A phenylalanine in a loop, with a helix nearby, marked the site on this pentapeptide repeat-containing protein from Clostridium. The binder was a nanobody, and I number both chains sequentially. All structures and binding outcomes here were computed, not measured.

The target: MSGVKEELKYIENAIYNKKVADNVNLVGAEVTFRDFSTLMIDRLNAESANFKASIFDEASFNDCSFENTNFQSCSLKCIHAVDSNFKNTNFKDANLKGGKIFISFGTKACFDDADLSGVQLDDFSLIEASFKNASLINVNVVDSNFQKADFQGANFFNASFNEVDFCGANLIGVNLEGATFKNCNFEEVIIEPERRKILDK

The starting nanobody: EVQLVESGGGLVQPGGSLRLSCAASGGTFVFDSVGWFRQAPGKEREFVAAIFVRRGFTAYADSVKGRFTISADNSKNTAYLQMNSLKPEDTAVYYCAKSSGIGKEDWGQGTLVTVSS

That phenylalanine, target F33, initially met binder S33, F37, F52 and S99. CDR3 reached the target's helix, while CDR2 covered target I55 and made a salt bridge from binder R55 to target D35.

The first step made S99A and I102V in CDR3. The serine had rested on target F33, and the isoleucine on target L8, E12 and F36, its backbone hydrogen-bonded to R34. The variant was a stronger predicted binder and became the baseline. V102 kept those contacts, while A99 added target R34. A small nonpolar group may suit that spot, though neither edit was tested alone.

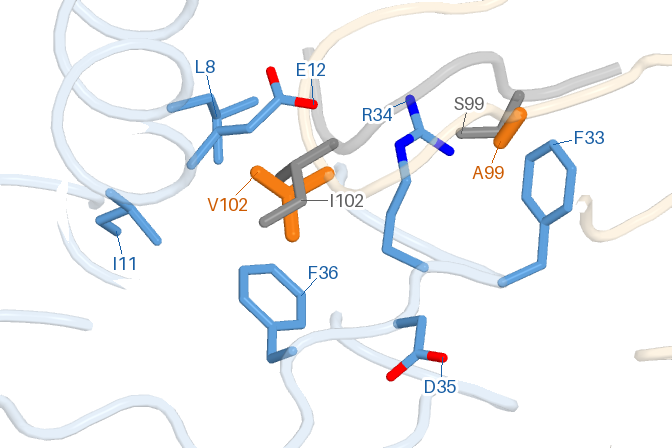
I102V and S99A near target L8, E12, F33, R34 and F36, with old side chains gray, new ones orange and target residues blue. Here and below, any dashes link polar atoms that lie close in one sampled model; some don't hold up in repeat predictions, and the text doesn't count them.

Next came S33L in CDR1 and G101D in CDR3. The serine had hydrogen-bonded to the backbone of target F33, and the glycine had grazed target E12, R34 and D35. In a word, the prediction was worse, and by a lot. No reliable complex emerged. Leucine may have crowded the target's ring, or aspartate repelled its acids.

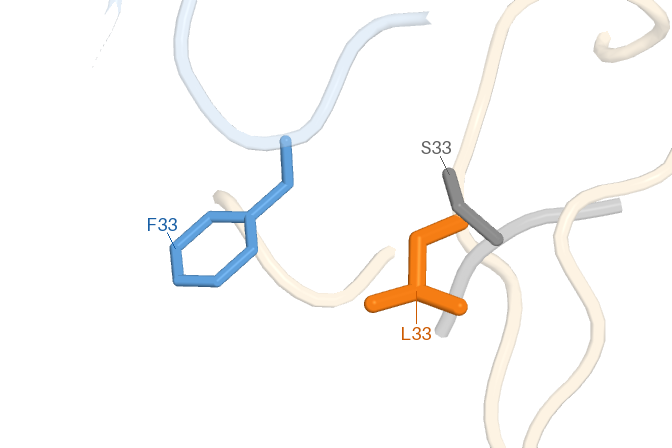
S33L beside target F33.

S33T revisited that hydrogen-bonding serine, alongside K98G, which removed a CDR3 lysine that brushed target F33. The computed verdict was detrimental. T33 lay against the ring without the hydrogen bond, G98 made no lasting contact, and binder F52 picked up target S54. Threonine's extra methyl may have been awkward, though losing the lysine could also have mattered.

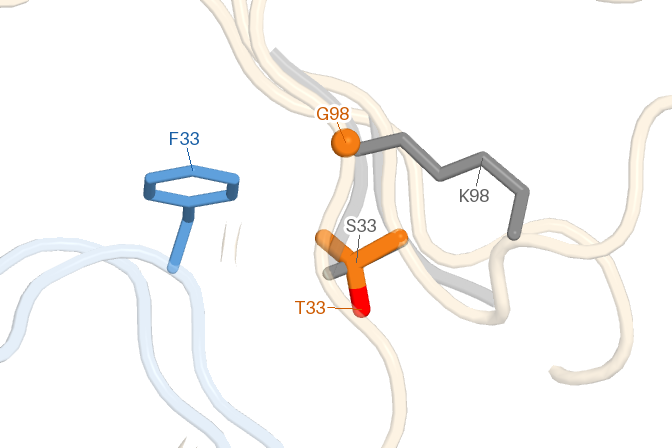
S33T and K98G around target F33.

V30S changed a CDR1 residue with no consistent target contact, while V102L changed the valine on target L8, E12 and F36. Predicted engagement improved, and both edits entered the baseline. S30 stayed uninvolved, but L102 added target I11 and a backbone hydrogen bond to E12. I suspect leucine reached further into the greasy patch by the helix, although S30 may have contributed.

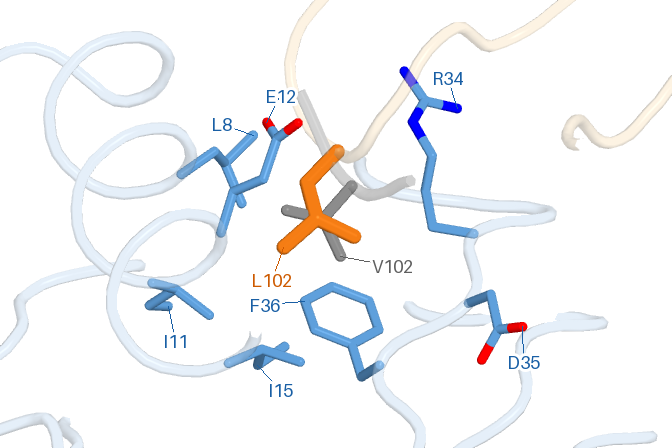
V102L among target L8, I11, E12 and F36.

The next step paired S33R, at the serine bonded to target F33, with L102V, at the leucine on the target's helix. The consequence for predicted complex formation was a large loss. The variant had no credible placement. Valine had worked in an earlier baseline, so the long, charged arginine was the likelier problem.

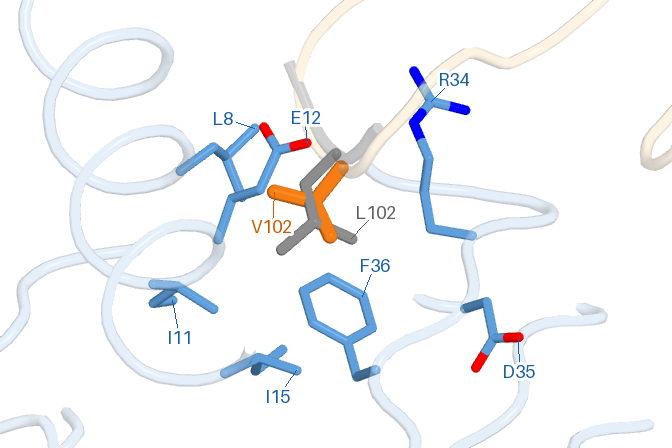
L102V facing target L8, I11, E12 and F36.

R55K and L102F followed. The CDR2 arginine had engaged target D35, S37 and I55, and the leucine target L8, I11, E12 and F36. This was a much weaker predicted binder. K55 kept the salt bridge and the hydrogen bond to target S37 but lost I55. F102 added target I15 and D35 yet lost its backbone bond to E12. Extra contact evidently did not guarantee a better fit.

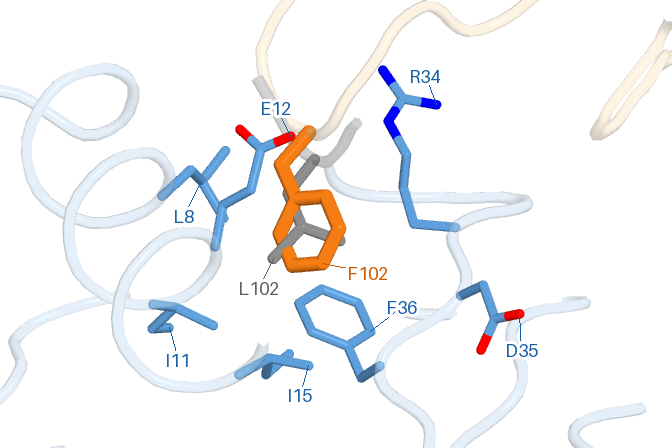
L102F near target L8, I11, E12, I15, D35 and F36.

A99V and L102I put beta-branched side chains in place of the alanine on target F33 and R34 and the leucine on the helix. Far worse summed up the prediction. V99 kept the same partners, while I102 lost target I11 and the backbone bond to E12. Branching near the backbone may have fitted poorly at either position.

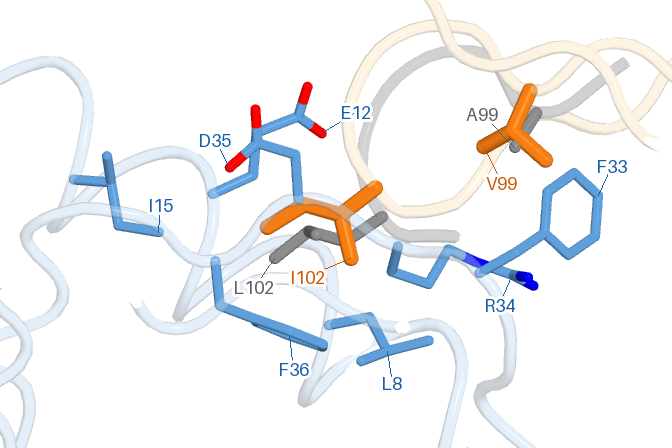
L102I and A99V near target L8, E12, F33, R34 and F36.

G35V replaced a CDR1 glycine that skimmed target F33, and F57Y a CDR2 ring lying on target I55, C74 and S75. The modelled verdict was strongly detrimental. The nanobody sat differently, with V35 against target F33 and Y57 on target S37, I55 and D57. Filling the space above the glycine may have displaced it, as might the new hydroxyl.

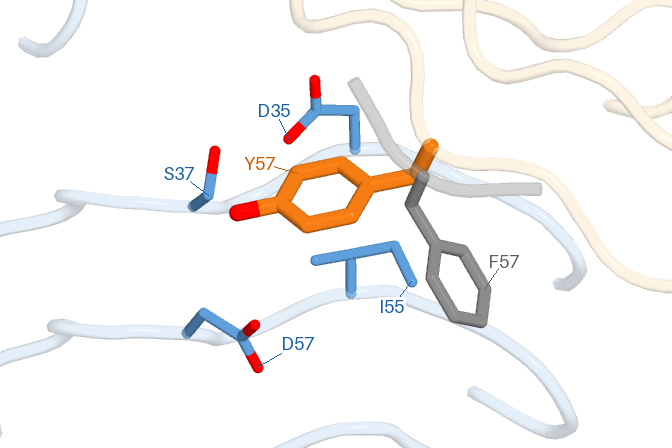
F57Y near target S37, I55 and D57, with the old binder laid onto the new pose.

Then F52W enlarged the CDR2 ring spanning target F33, R34, D35, A53 and I55, while L102I again changed the leucine on the helix. Predicted engagement fell sharply. W52 hydrogen-bonded to the backbone of target A53, but I102 retained only target L8, and binder S33 lost its hydrogen bond. The indole may have nudged the interface out of register.

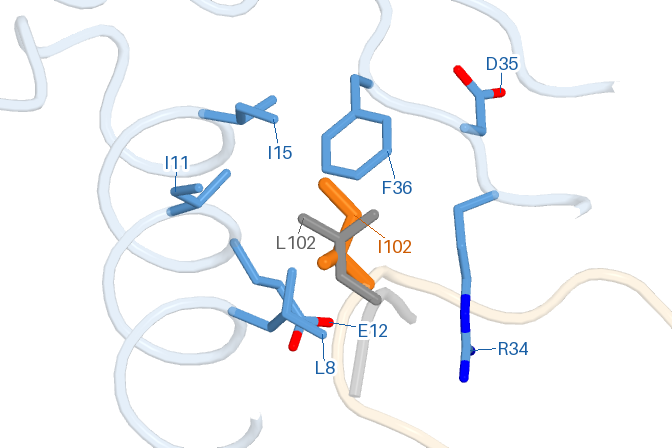
L102I beside target L8, I11, E12 and F36.

F52W was also tried with G35Y, changing both that broadly packed ring and the glycine close to target F33. The computed result was a heavy loss. No dependable pose was found. Tryptophan had allowed one before, so tyrosine probably demanded space that the target's phenylalanine needed.

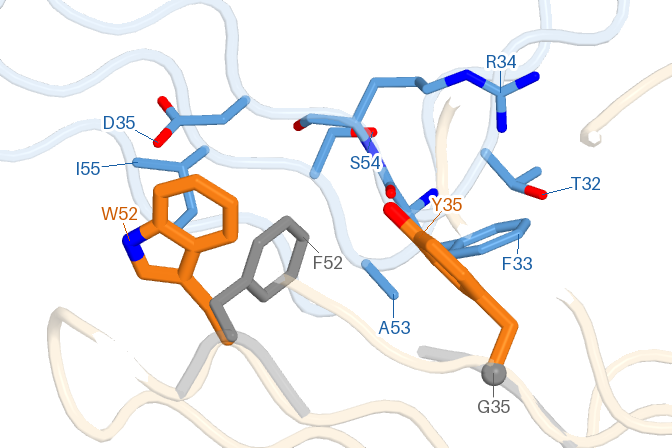
F52W and G35Y near target F33, R34, D35 and I55, with the variant laid onto the earlier design's pose.

F52M and A99W altered two binder residues that both leaned on target F33 and R34. The variant was predicted to bind far more weakly. It found no convincing orientation. Tryptophan may have overfilled the alanine's niche, while methionine gave up a flat packing surface.

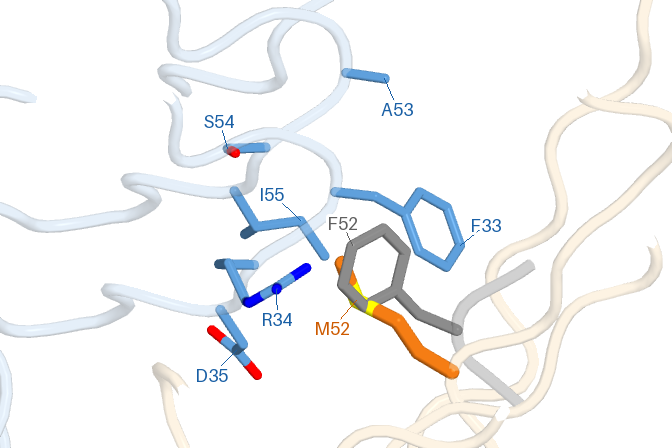
F52M near target F33, R34, D35 and I55.

F52Y added a hydroxyl to the same CDR2 ring, and G103P replaced a CDR3 glycine that lightly met target K5, L8 and E12. I would call the prediction much worse. P103 settled against target K5 and L8. Y52 bonded to the backbone of target A53 but left R34 and D35, and binder S33 lost its hydrogen bond. The resemblance to tryptophan suggested that a donor here shifted the binder, though proline could also have distorted CDR3.

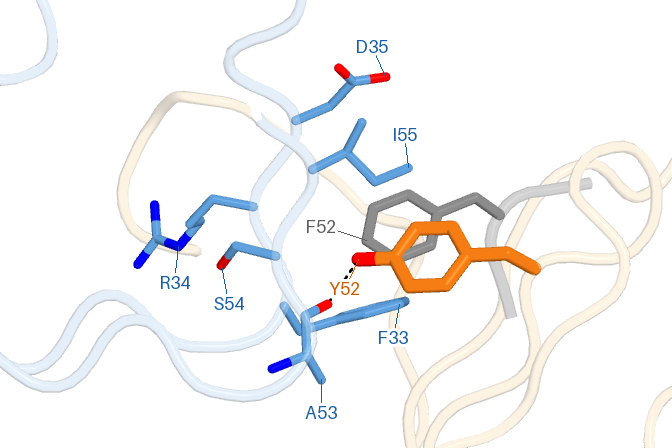
F52Y near target F33, R34, D35, A53 and I55.

V53P and R54G changed neighbouring CDR2 residues, neither in steady touch with the target. The computed verdict was beneficial, and this became the baseline. Neither new residue made a lasting contact, so contacts did not explain the gain. Proline followed by glycine often favors a turn, which may have supported binder F52 and R55.

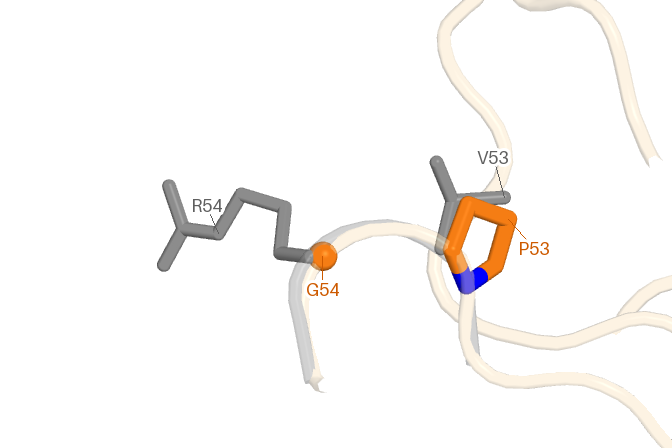
V53P and R54G, with no target residue close enough to draw.

In CDR1, F29I changed a residue without stable target contact, and S33G removed the hydroxyl bonded to target F33. Predicted engagement was comparable to the baseline, which was kept. I29 remained uninvolved and G33 only grazed the target. Unless F29I compensated, smallness seemed to matter more here than the hydrogen bond.

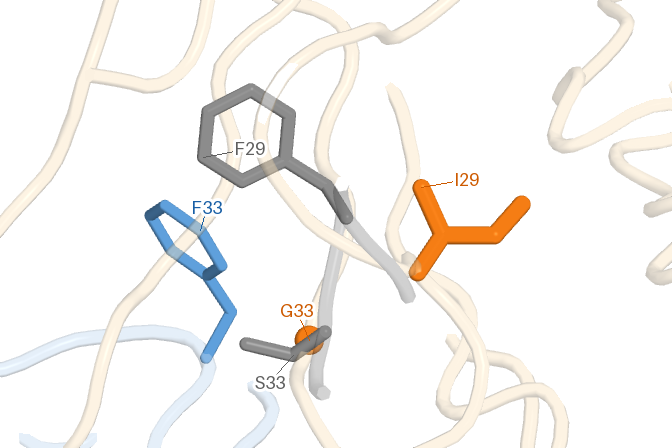
S33G and F29I, with target F33.

A99Y and L102Y replaced the alanine on target F33 and R34 and the leucine on target L8, I11, E12 and F36. The modelled consequence was a substantial loss. Y99 kept its partners and hydrogen-bonded to target E12, but Y102 left the hydrophobic patch for target K9 and E12. Together the rings were probably too bulky for CDR3 to sit as before.

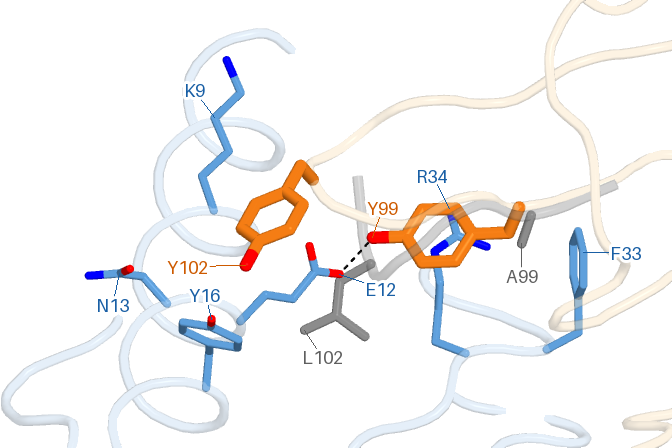
L102Y and A99Y near target K9, E12, F33 and R34, with the old binder laid onto the new pose.

F57H, at the ring on target I55 and S75, came with L102I at the leucine on the helix. This variant was a far weaker predicted binder than the baseline. H57 kept its partners and bonded to the backbone of target S73, while I102 gained a backbone bond to target E12 but again missed I11. The polar gains apparently did not repay poorer hydrophobic packing.

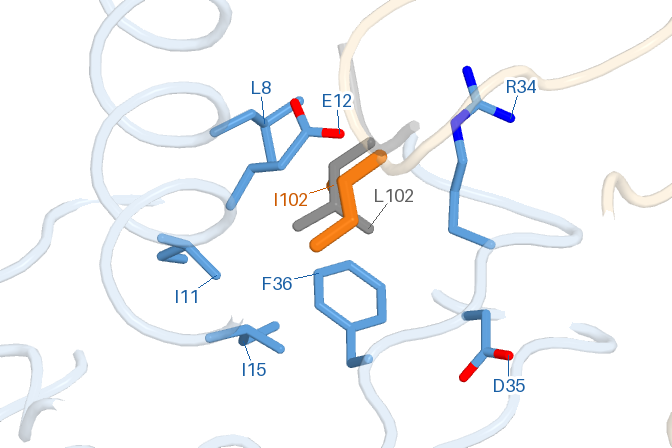
L102I near target L8, I11, E12 and F36.

The best design overall carried V30S, V53P, R54G, S99A and I102L. It was predicted to bind far better than the start, with a confidently modelled interface.

Its sequence: EVQLVESGGGLVQPGGSLRLSCAASGGTFSFDSVGWFRQAPGKEREFVAAIFPGRGFTAYADSVKGRFTISADNSKNTAYLQMNSLKPEDTAVYYCAKASGLGKEDWGQGTLVTVSS

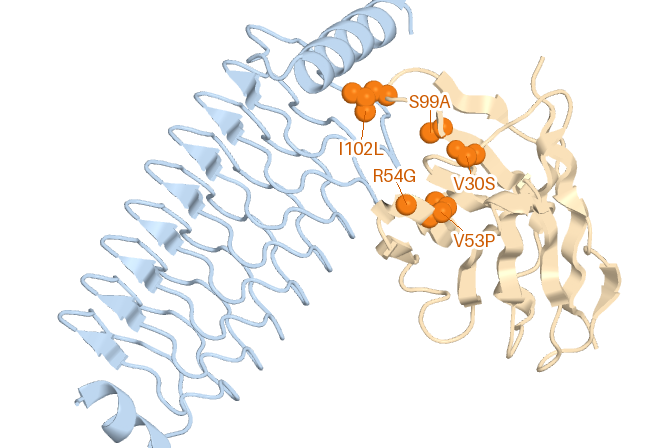
The final complex, target pale blue and binder pale orange, with side chains that differ from the start as orange spheres.

Since edits always came in pairs, individual preferences remain inferences. The predictions favored room for target F33, framed by binder F37 and F52, with serine or glycine at binder 33, glycine at 35 and alanine at 99. They favored leucine at binder 102 against target L8, I11 and F36, and phenylalanines at binder 52 and 57 over target I55, with proline and glycine at binder 53 and 54. The best model also paired binder R55 with target D35 and D57, binder E105 with target R34, and binder D62 and K65 with target K92 and D93 respectively. The things to avoid appeared to be bulk around target F33, aromatic rings at binder 102, and trading snug hydrophobic packing for an extra hydrogen bond.